Client: The site on my target, large ribosomal subunit protein uL29 from the Parcubacteria group, features a helical arginine with more arginines around it and a hydrophobic patch alongside.

The target sequence is MDIVALRTKSPQELDALLTDARARLSDLRFRLHAHELKNVHEIRETRRTIARILTIRNSRKPQADSRKPSVRVPA

My starting minibinder is SEKLKRRIKKMFRDLADDFGDDVEIEAEPKGDGVIIYIRLPDSFSDEDAEETVDIYVEELKDEGYSVEIIGREDNLFQVFVKEAN

Predicted starting complex, target first:
């Protein structure tokens, strides 16, 4: 998934995608070390997806844009 | 080497594609390899910054390069890369 599409995701969606990508990478690395992985490009693609999600999550927290834990403060 | 230089240029393109202008990357020759300096934004947590750098380090290792994180100061990482013999 490219970075433009990822920037449209909510924090909850990014967390779900991150969890899925981490699990996929772990499985791909297991297969690689067991000499059962035919297409090593899958590892690269999964790694880039994780990197992009982490970048977006940490860059500014743009989906939250939290100034403080004031989300529950009555106006 | 020219092979290593081309691979590092690819890494720079990959990082620019992933981060845009928010990441600063430099490389300098050292001995039989190259030191890559990767500066991640200060907003990155320690854990996320480490995971981010590790992702690119492991990609290089999977391609047969000798790679080692030789230093870190805040979110500035120093990564040494050379061709494996």

Consultant: The structures and binding effects I describe may be plausible, but all are computed and none is measured.

Client: Take leucine in place of the binder's Phe19, which rests on target Thr55. Does binding become more favourable?

Consultant: It is predicted to be about the same. Leucine also reaches Thr55, so this contact seems not to need a ring. The starting design stays.

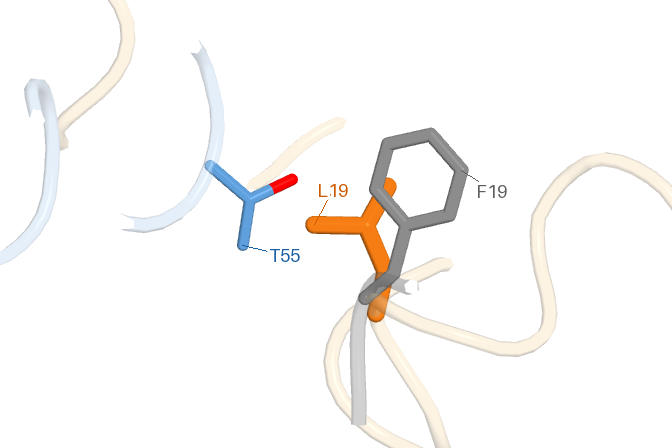
Leucine in place of Phe19 beside target Thr55, with the old side chain gray, the new one orange and target residues blue. These views use one predicted model apiece and draw its polar contacts as dashes; the text counts only contacts that most of the models share.

Client: Next come histidine in place of Phe19, arginine in place of Ile55, lysine in place of Glu58 and leucine in place of Asp62. Ile55 lies against target Arg47, Ile50 and Ala51, while Glu58 and Asp62 pair with target Arg29 and Arg47. How does this mutant compare?

Consultant: Far behind in predicted binding, with no reliable pose. Trading acids away and adding positive charge probably clashes with the arginines, though no single substitution can be blamed.

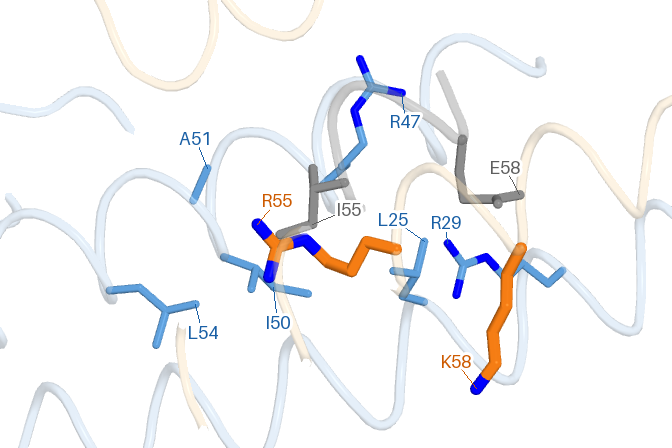
Arginine in place of Ile55 and lysine in place of Glu58, near target Arg29, Arg47 and Ile50.

Client: At two of those positions, take valine in place of Ile55 and glycine in place of Asp62. Stronger, weaker or unchanged?

Consultant: Weaker, by prediction. Valine keeps target Arg47 but misses Ile50 and Ala51, glycine makes no lasting contact, and salt bridges to target Arg29 and Arg44 also go. Both side chains may simply be too short.

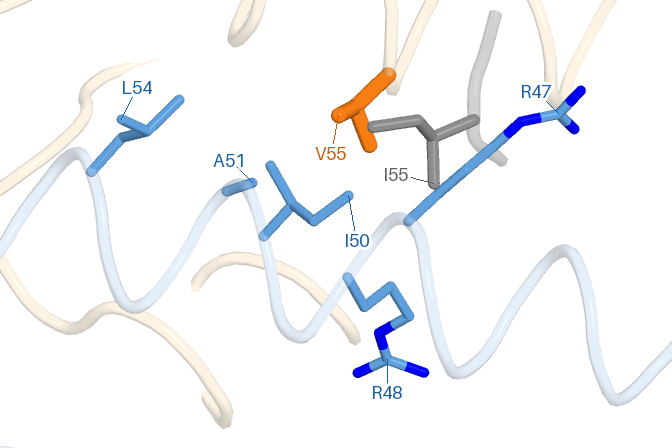
Valine in place of Ile55, near target Arg47, Ile50 and Ala51.

Client: What about methionine in place of Asp48 and leucine in place of Tyr56? Asp48 touches target Leu54, pairs with Arg57 and hydrogen-bonds to Asn58; Tyr56 touches target Ala51.

Consultant: Predicted favourability drops sharply, and the complex becomes uncertain. Methionine cannot reproduce the aspartate's polar bonds, a possible cause, though leucine may contribute.

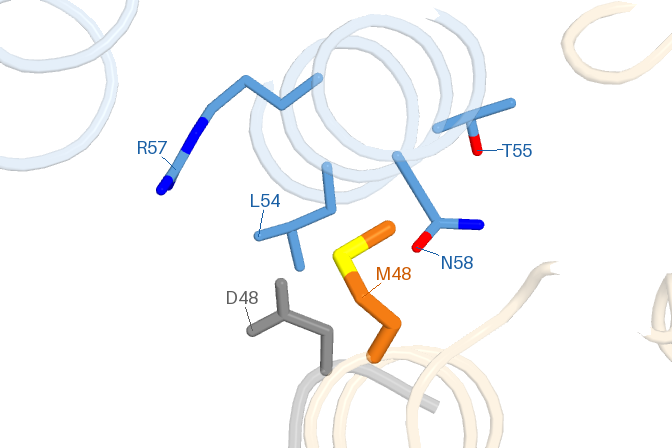
Methionine in place of Asp48, near target Leu54, Arg57 and Asn58.

Client: How do glutamate in place of Ile55 and tryptophan in place of Tyr56, both neighbours of target Ala51, stack up?

Consultant: Behind the best design so far in the predictions. Glutamate touches only target Arg47, and tryptophan finds no stable partner. Even among arginines, an acid seems a poor trade for hydrophobic packing, though the substitutions come together.

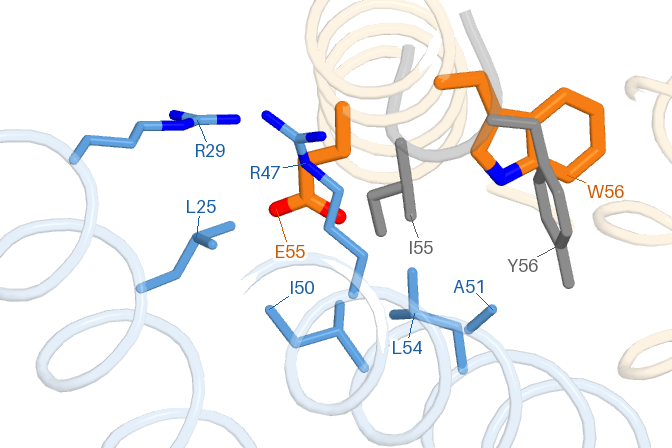
Glutamate in place of Ile55 and tryptophan in place of Tyr56, near target Arg47, Ile50 and Ala51.

Client: Now asparagine in place of Asp48, the partner of target Arg57, and tyrosine in place of Ile55 on the hydrophobic patch. Which way does it go?

Consultant: Much weaker predicted binding, without a dependable pose. Asparagine lacks the charge for a salt bridge, and tyrosine may be too bulky. Either could be responsible.

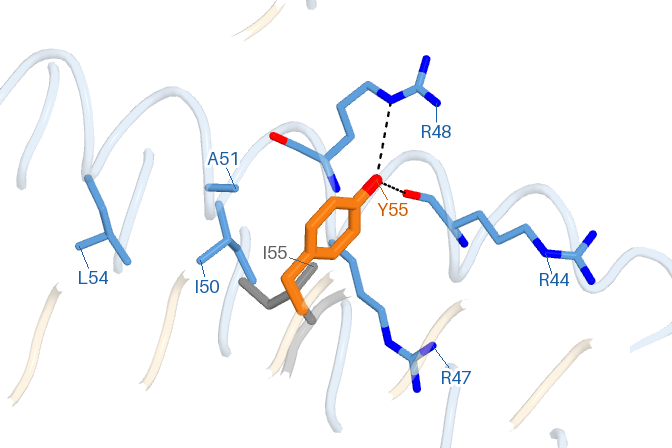
Tyrosine in place of Ile55, near target Arg47, Ile50 and Ala51.

Client: Consider arginine in place of Lys10, alanine in place of Lys30, glutamine in place of Glu50 and phenylalanine in place of Tyr56. Lys10 sits near the like charge of target Arg44, Tyr56 touches target Ala51, and the others have no regular contact.

Consultant: Computed favourability hardly moves. None of the new residues holds the target, but the pose shifts, and binder Glu63 replaces Asp14 in pairing with target Arg44. Gains and losses appear to cancel, so the starting design stays.

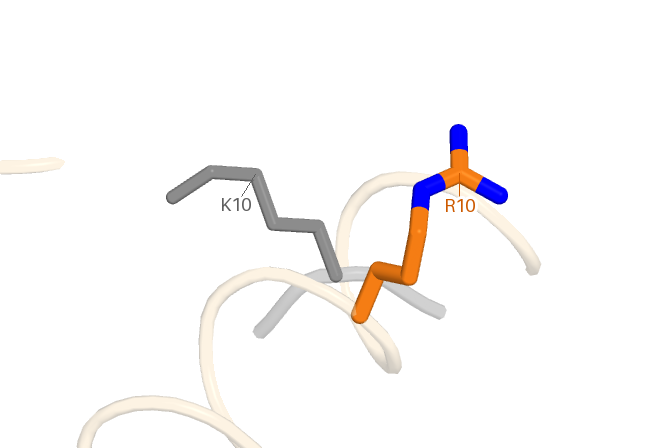
Arginine in place of Lys10, with the old binder laid onto the new pose and no target residue close enough to draw.

Client: How does leucine in place of Arg39 compare? That strand residue has no steady contact with the target.

Consultant: It is predicted to come out ahead, and becomes the best design so far. Leucine makes no lasting contact either, but the pose shifts: binder Phe19 gains target Arg48, and its backbone and binder Asp21 hydrogen-bond to target Thr55. Shedding positive charge may help against so basic a target, though the contacts give no direct explanation.

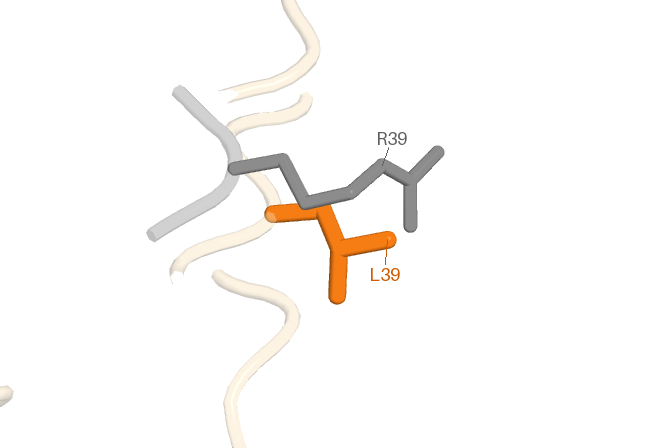
Leucine in place of Arg39, with no target residue close enough to draw.

Client: On that background, take leucine in place of Phe19 again. The ring now lies against target Arg48 and Ala51. Stronger, weaker or the same?

Consultant: Far weaker, the predictions say. Leucine touches only target Thr55, and binder Asp21 loses its hold there. The ring probably has a job in this pose that it lacked before, so a tolerated substitution need not stay tolerated.

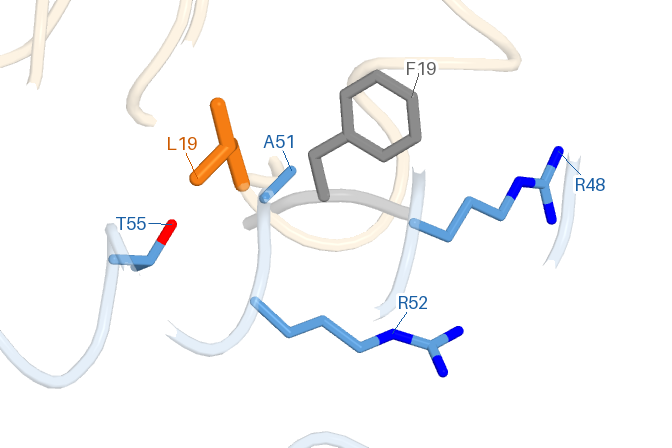
Leucine in place of Phe19, near target Arg48, Ala51 and Thr55.

Client: What happens with arginine in place of both Lys10 and Asp14, asparagine in place of Asp42 and phenylalanine in place of Tyr56? None now has a steady target contact.

Consultant: Predicted favourability falls steeply, and no convincing pose emerges. Lost contacts cannot explain it, but the added net positive charge might repel the target.

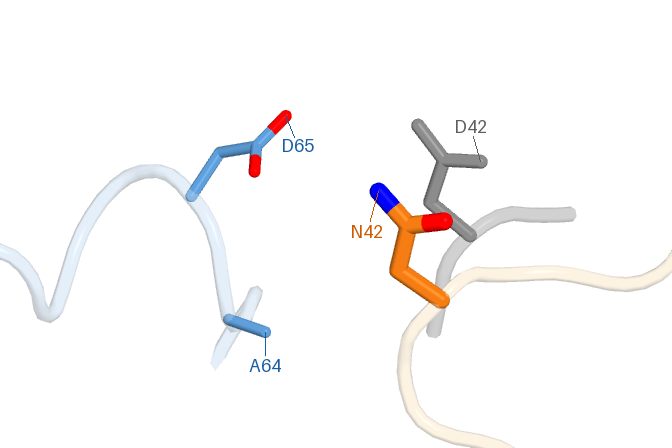
Asparagine in place of Asp42, near target Ala64 and Asp65.

Client: How does glutamine in place of Glu51 fare? The glutamate pairs with target Arg22 and leans on Leu54.

Consultant: It trails far behind in predicted binding, and its placement is unclear. Glutamine is nearly the same shape, which points to the charge as what matters.

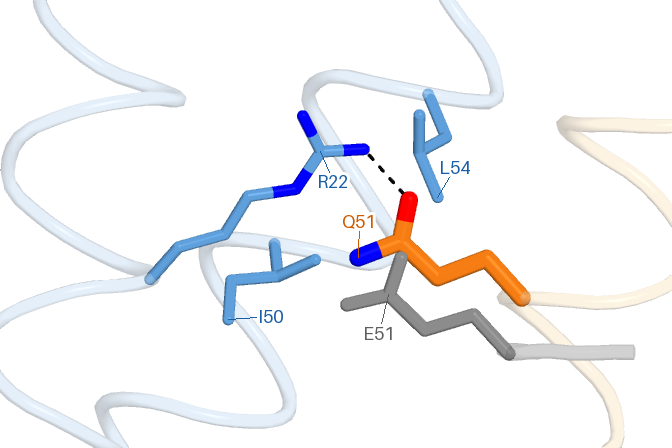
Glutamine in place of Glu51, near target Arg22, Ile50 and Leu54.

Client: Where would you put histidine in place of Phe44 with aspartate in place of Ser45? Both old residues meet target Asn58, the serine through its backbone.

Consultant: Among the weaker predicted binders. Both contacts survive and aspartate pairs with target Lys61, but binder Asp21 loses its hydrogen bond to target Thr55. Histidine may pack less well; evidently an extra salt bridge guarantees nothing.

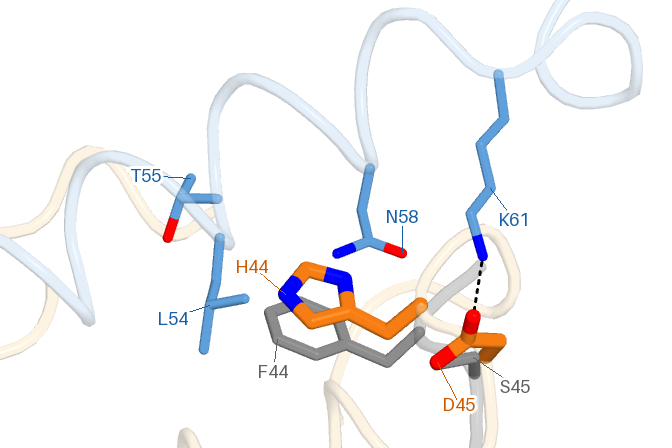
Histidine in place of Phe44 and aspartate in place of Ser45, near target Asn58 and Lys61.

Client: And asparagine in place of Ser43, which hydrogen-bonds to the backbone of target Asn58?

Consultant: Predicted favourability is essentially unaffected. Asparagine keeps the bond and also touches target Gln63, so either small polar residue seems to serve. Serine stays.

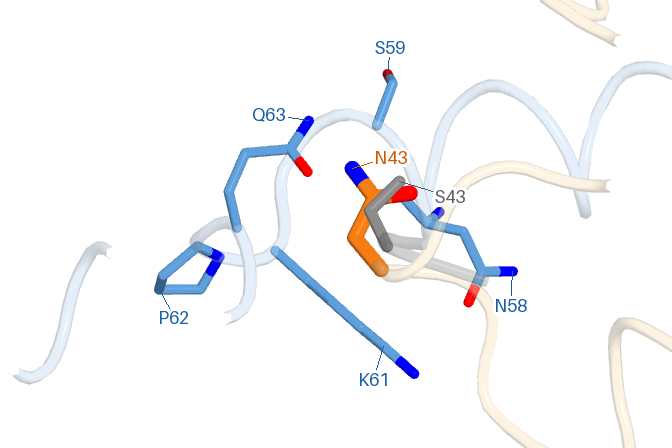
Asparagine in place of Ser43, near target Asn58 and Gln63.

Client: Next are glutamate in place of Asp21, arginine in place of Phe44, serine in place of Thr52 and aspartate in place of Glu59. The old residues respectively bond to target Thr55, touch Asn58, graze Leu54, and pair with Arg47 and Arg48. Ahead or behind?

Consultant: Far behind, by prediction, with no trustworthy pose. The shorter acid may miss its arginines, or the new arginine may be repelled; the causes cannot be separated.

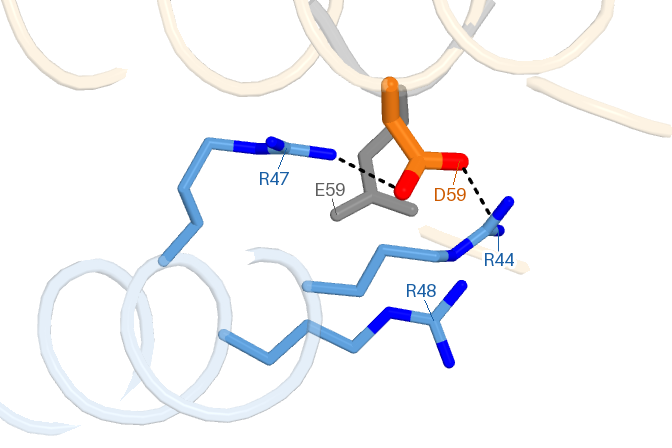
Aspartate in place of Glu59, near target Arg44, Arg47 and Arg48.

Client: How would you class proline in place of Gly20, asparagine in place of Ser43, leucine in place of Phe44 and arginine in place of Ser45? Gly20 skims target Ile3, Arg7 and Thr55, and the rest meet target Asn58.

Consultant: As a much weaker predicted binder, whose position is unresolved. The asparagine was tolerated alone, so suspicion falls on proline stiffening a loop, the lost ring or the added charge.

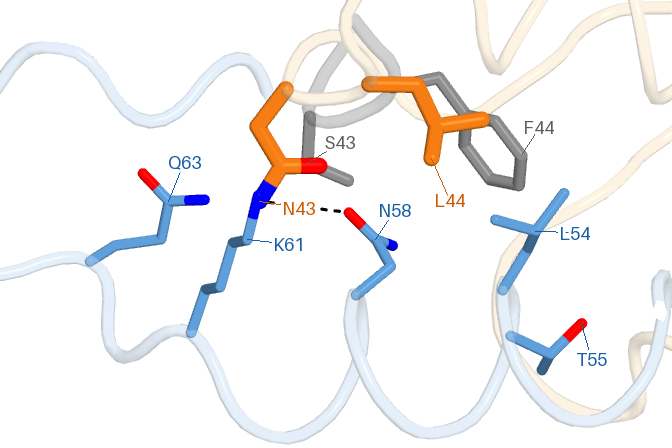
Asparagine in place of Ser43 and leucine in place of Phe44, near target Leu54, Asn58 and Gln63.

Client: What does alanine in place of Glu59, the partner of target Arg47 and Arg48, do on its own?

Consultant: Computed favourability plunges, and no firm pose remains. Alanine has neither the charge nor the reach, suggesting that this glutamate anchors the interface.

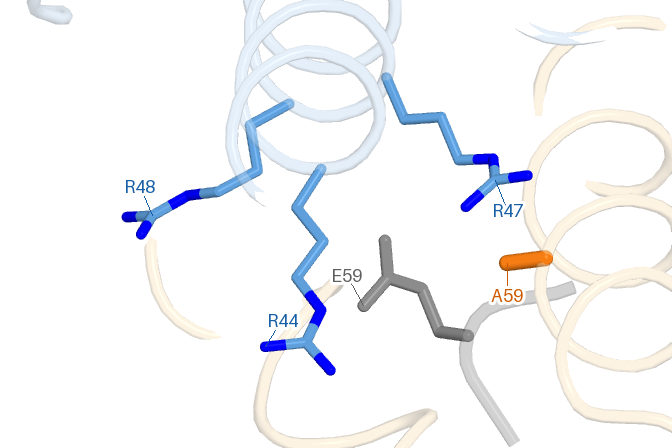
Alanine in place of Glu59, near target Arg44, Arg47 and Arg48.

Client: How do asparagine in place of Asp42 and glutamine in place of Thr52 compare? Asp42 has no regular contact, and Thr52 only grazes target Leu54.

Consultant: Ahead in predicted binding, making this the best design so far. Glutamine packs against target Ala51 and Leu54 and hydrogen-bonds to the Ala51 backbone and to Thr55, while asparagine just brushes target Ser66. Glutamine's reach is the likelier reason, although it is not isolated.

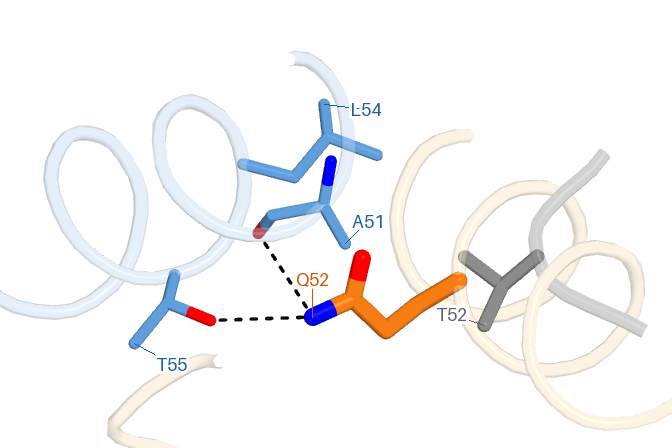
Glutamine in place of Thr52, near target Ala51, Leu54 and Thr55.

Client: Now methionine in place of Lys3, valine in place of Asp21, leucine in place of Glu28 and phenylalanine in place of Tyr56. Only Asp21 holds the target, at Thr55. Stronger, weaker or unchanged?

Consultant: Stronger, by prediction, and all are kept. Valine still packs against target Thr55 without the hydrogen bond, and the others make no lasting contact. The contacts do not explain the gain.

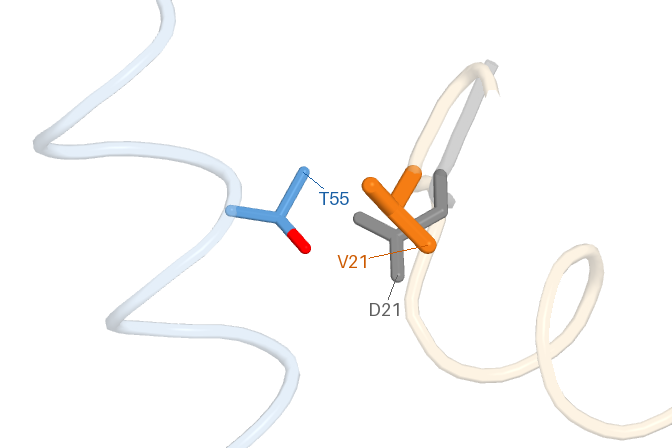
Valine in place of Asp21, beside target Thr55.

Client: Which design comes out best overall?

Consultant: That last mutant, predicted to bind far better than the start, with a confidently modelled interface. It carries Met3, Val21, Leu28, Leu39, Asn42, Gln52 and Phe56.

Its sequence is SEMLKRRIKKMFRDLADDFGVDVEIEALPKGDGVIIYILLPNSFSDEDAEEQVDIFVEELKDEGYSVEIIGREDNLFQVFVKEAN

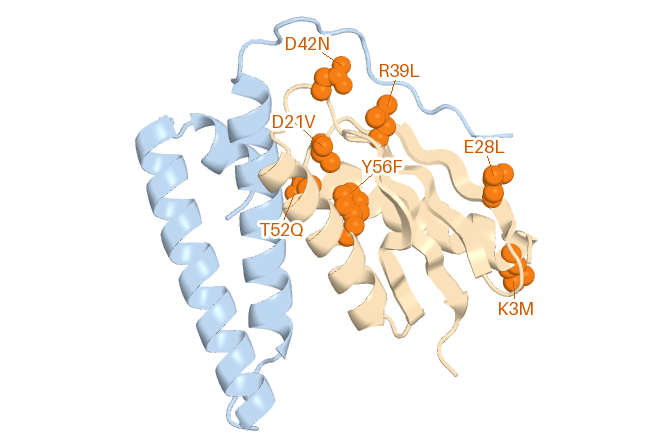
The final complex, with the target pale blue, the binder pale orange and side chains that differ from the start as orange spheres.

Client: So what does this target want from a binder?

Consultant: The predictions favor acids facing its arginines. The clearest cases are binder Glu59, against target Arg44, Arg47 and Arg48, and binder Glu51, against target Arg22. Binder Asp18, Asp48, Asp62 and Glu63 add further salt bridges.

Around target Ile50, Ala51, Leu54 and Thr55, they favor close packing: binder Ile55, the rings of Phe19 and Phe44, and a long, neutral hydrogen-bonding side chain such as Gln52. Binder Ser43 and the Ser45 backbone hold target Asn58, while binder Glu26, Tyr37 and Leu39 rest on the target's tail in the final model.

They argue against adding net positive charge, neutralizing Glu51 or Glu59, and shrinking Phe19 once its ring is engaged. Replacing Asp48, Ile55 or Phe44 also looks risky, though that evidence comes only from combined substitutions.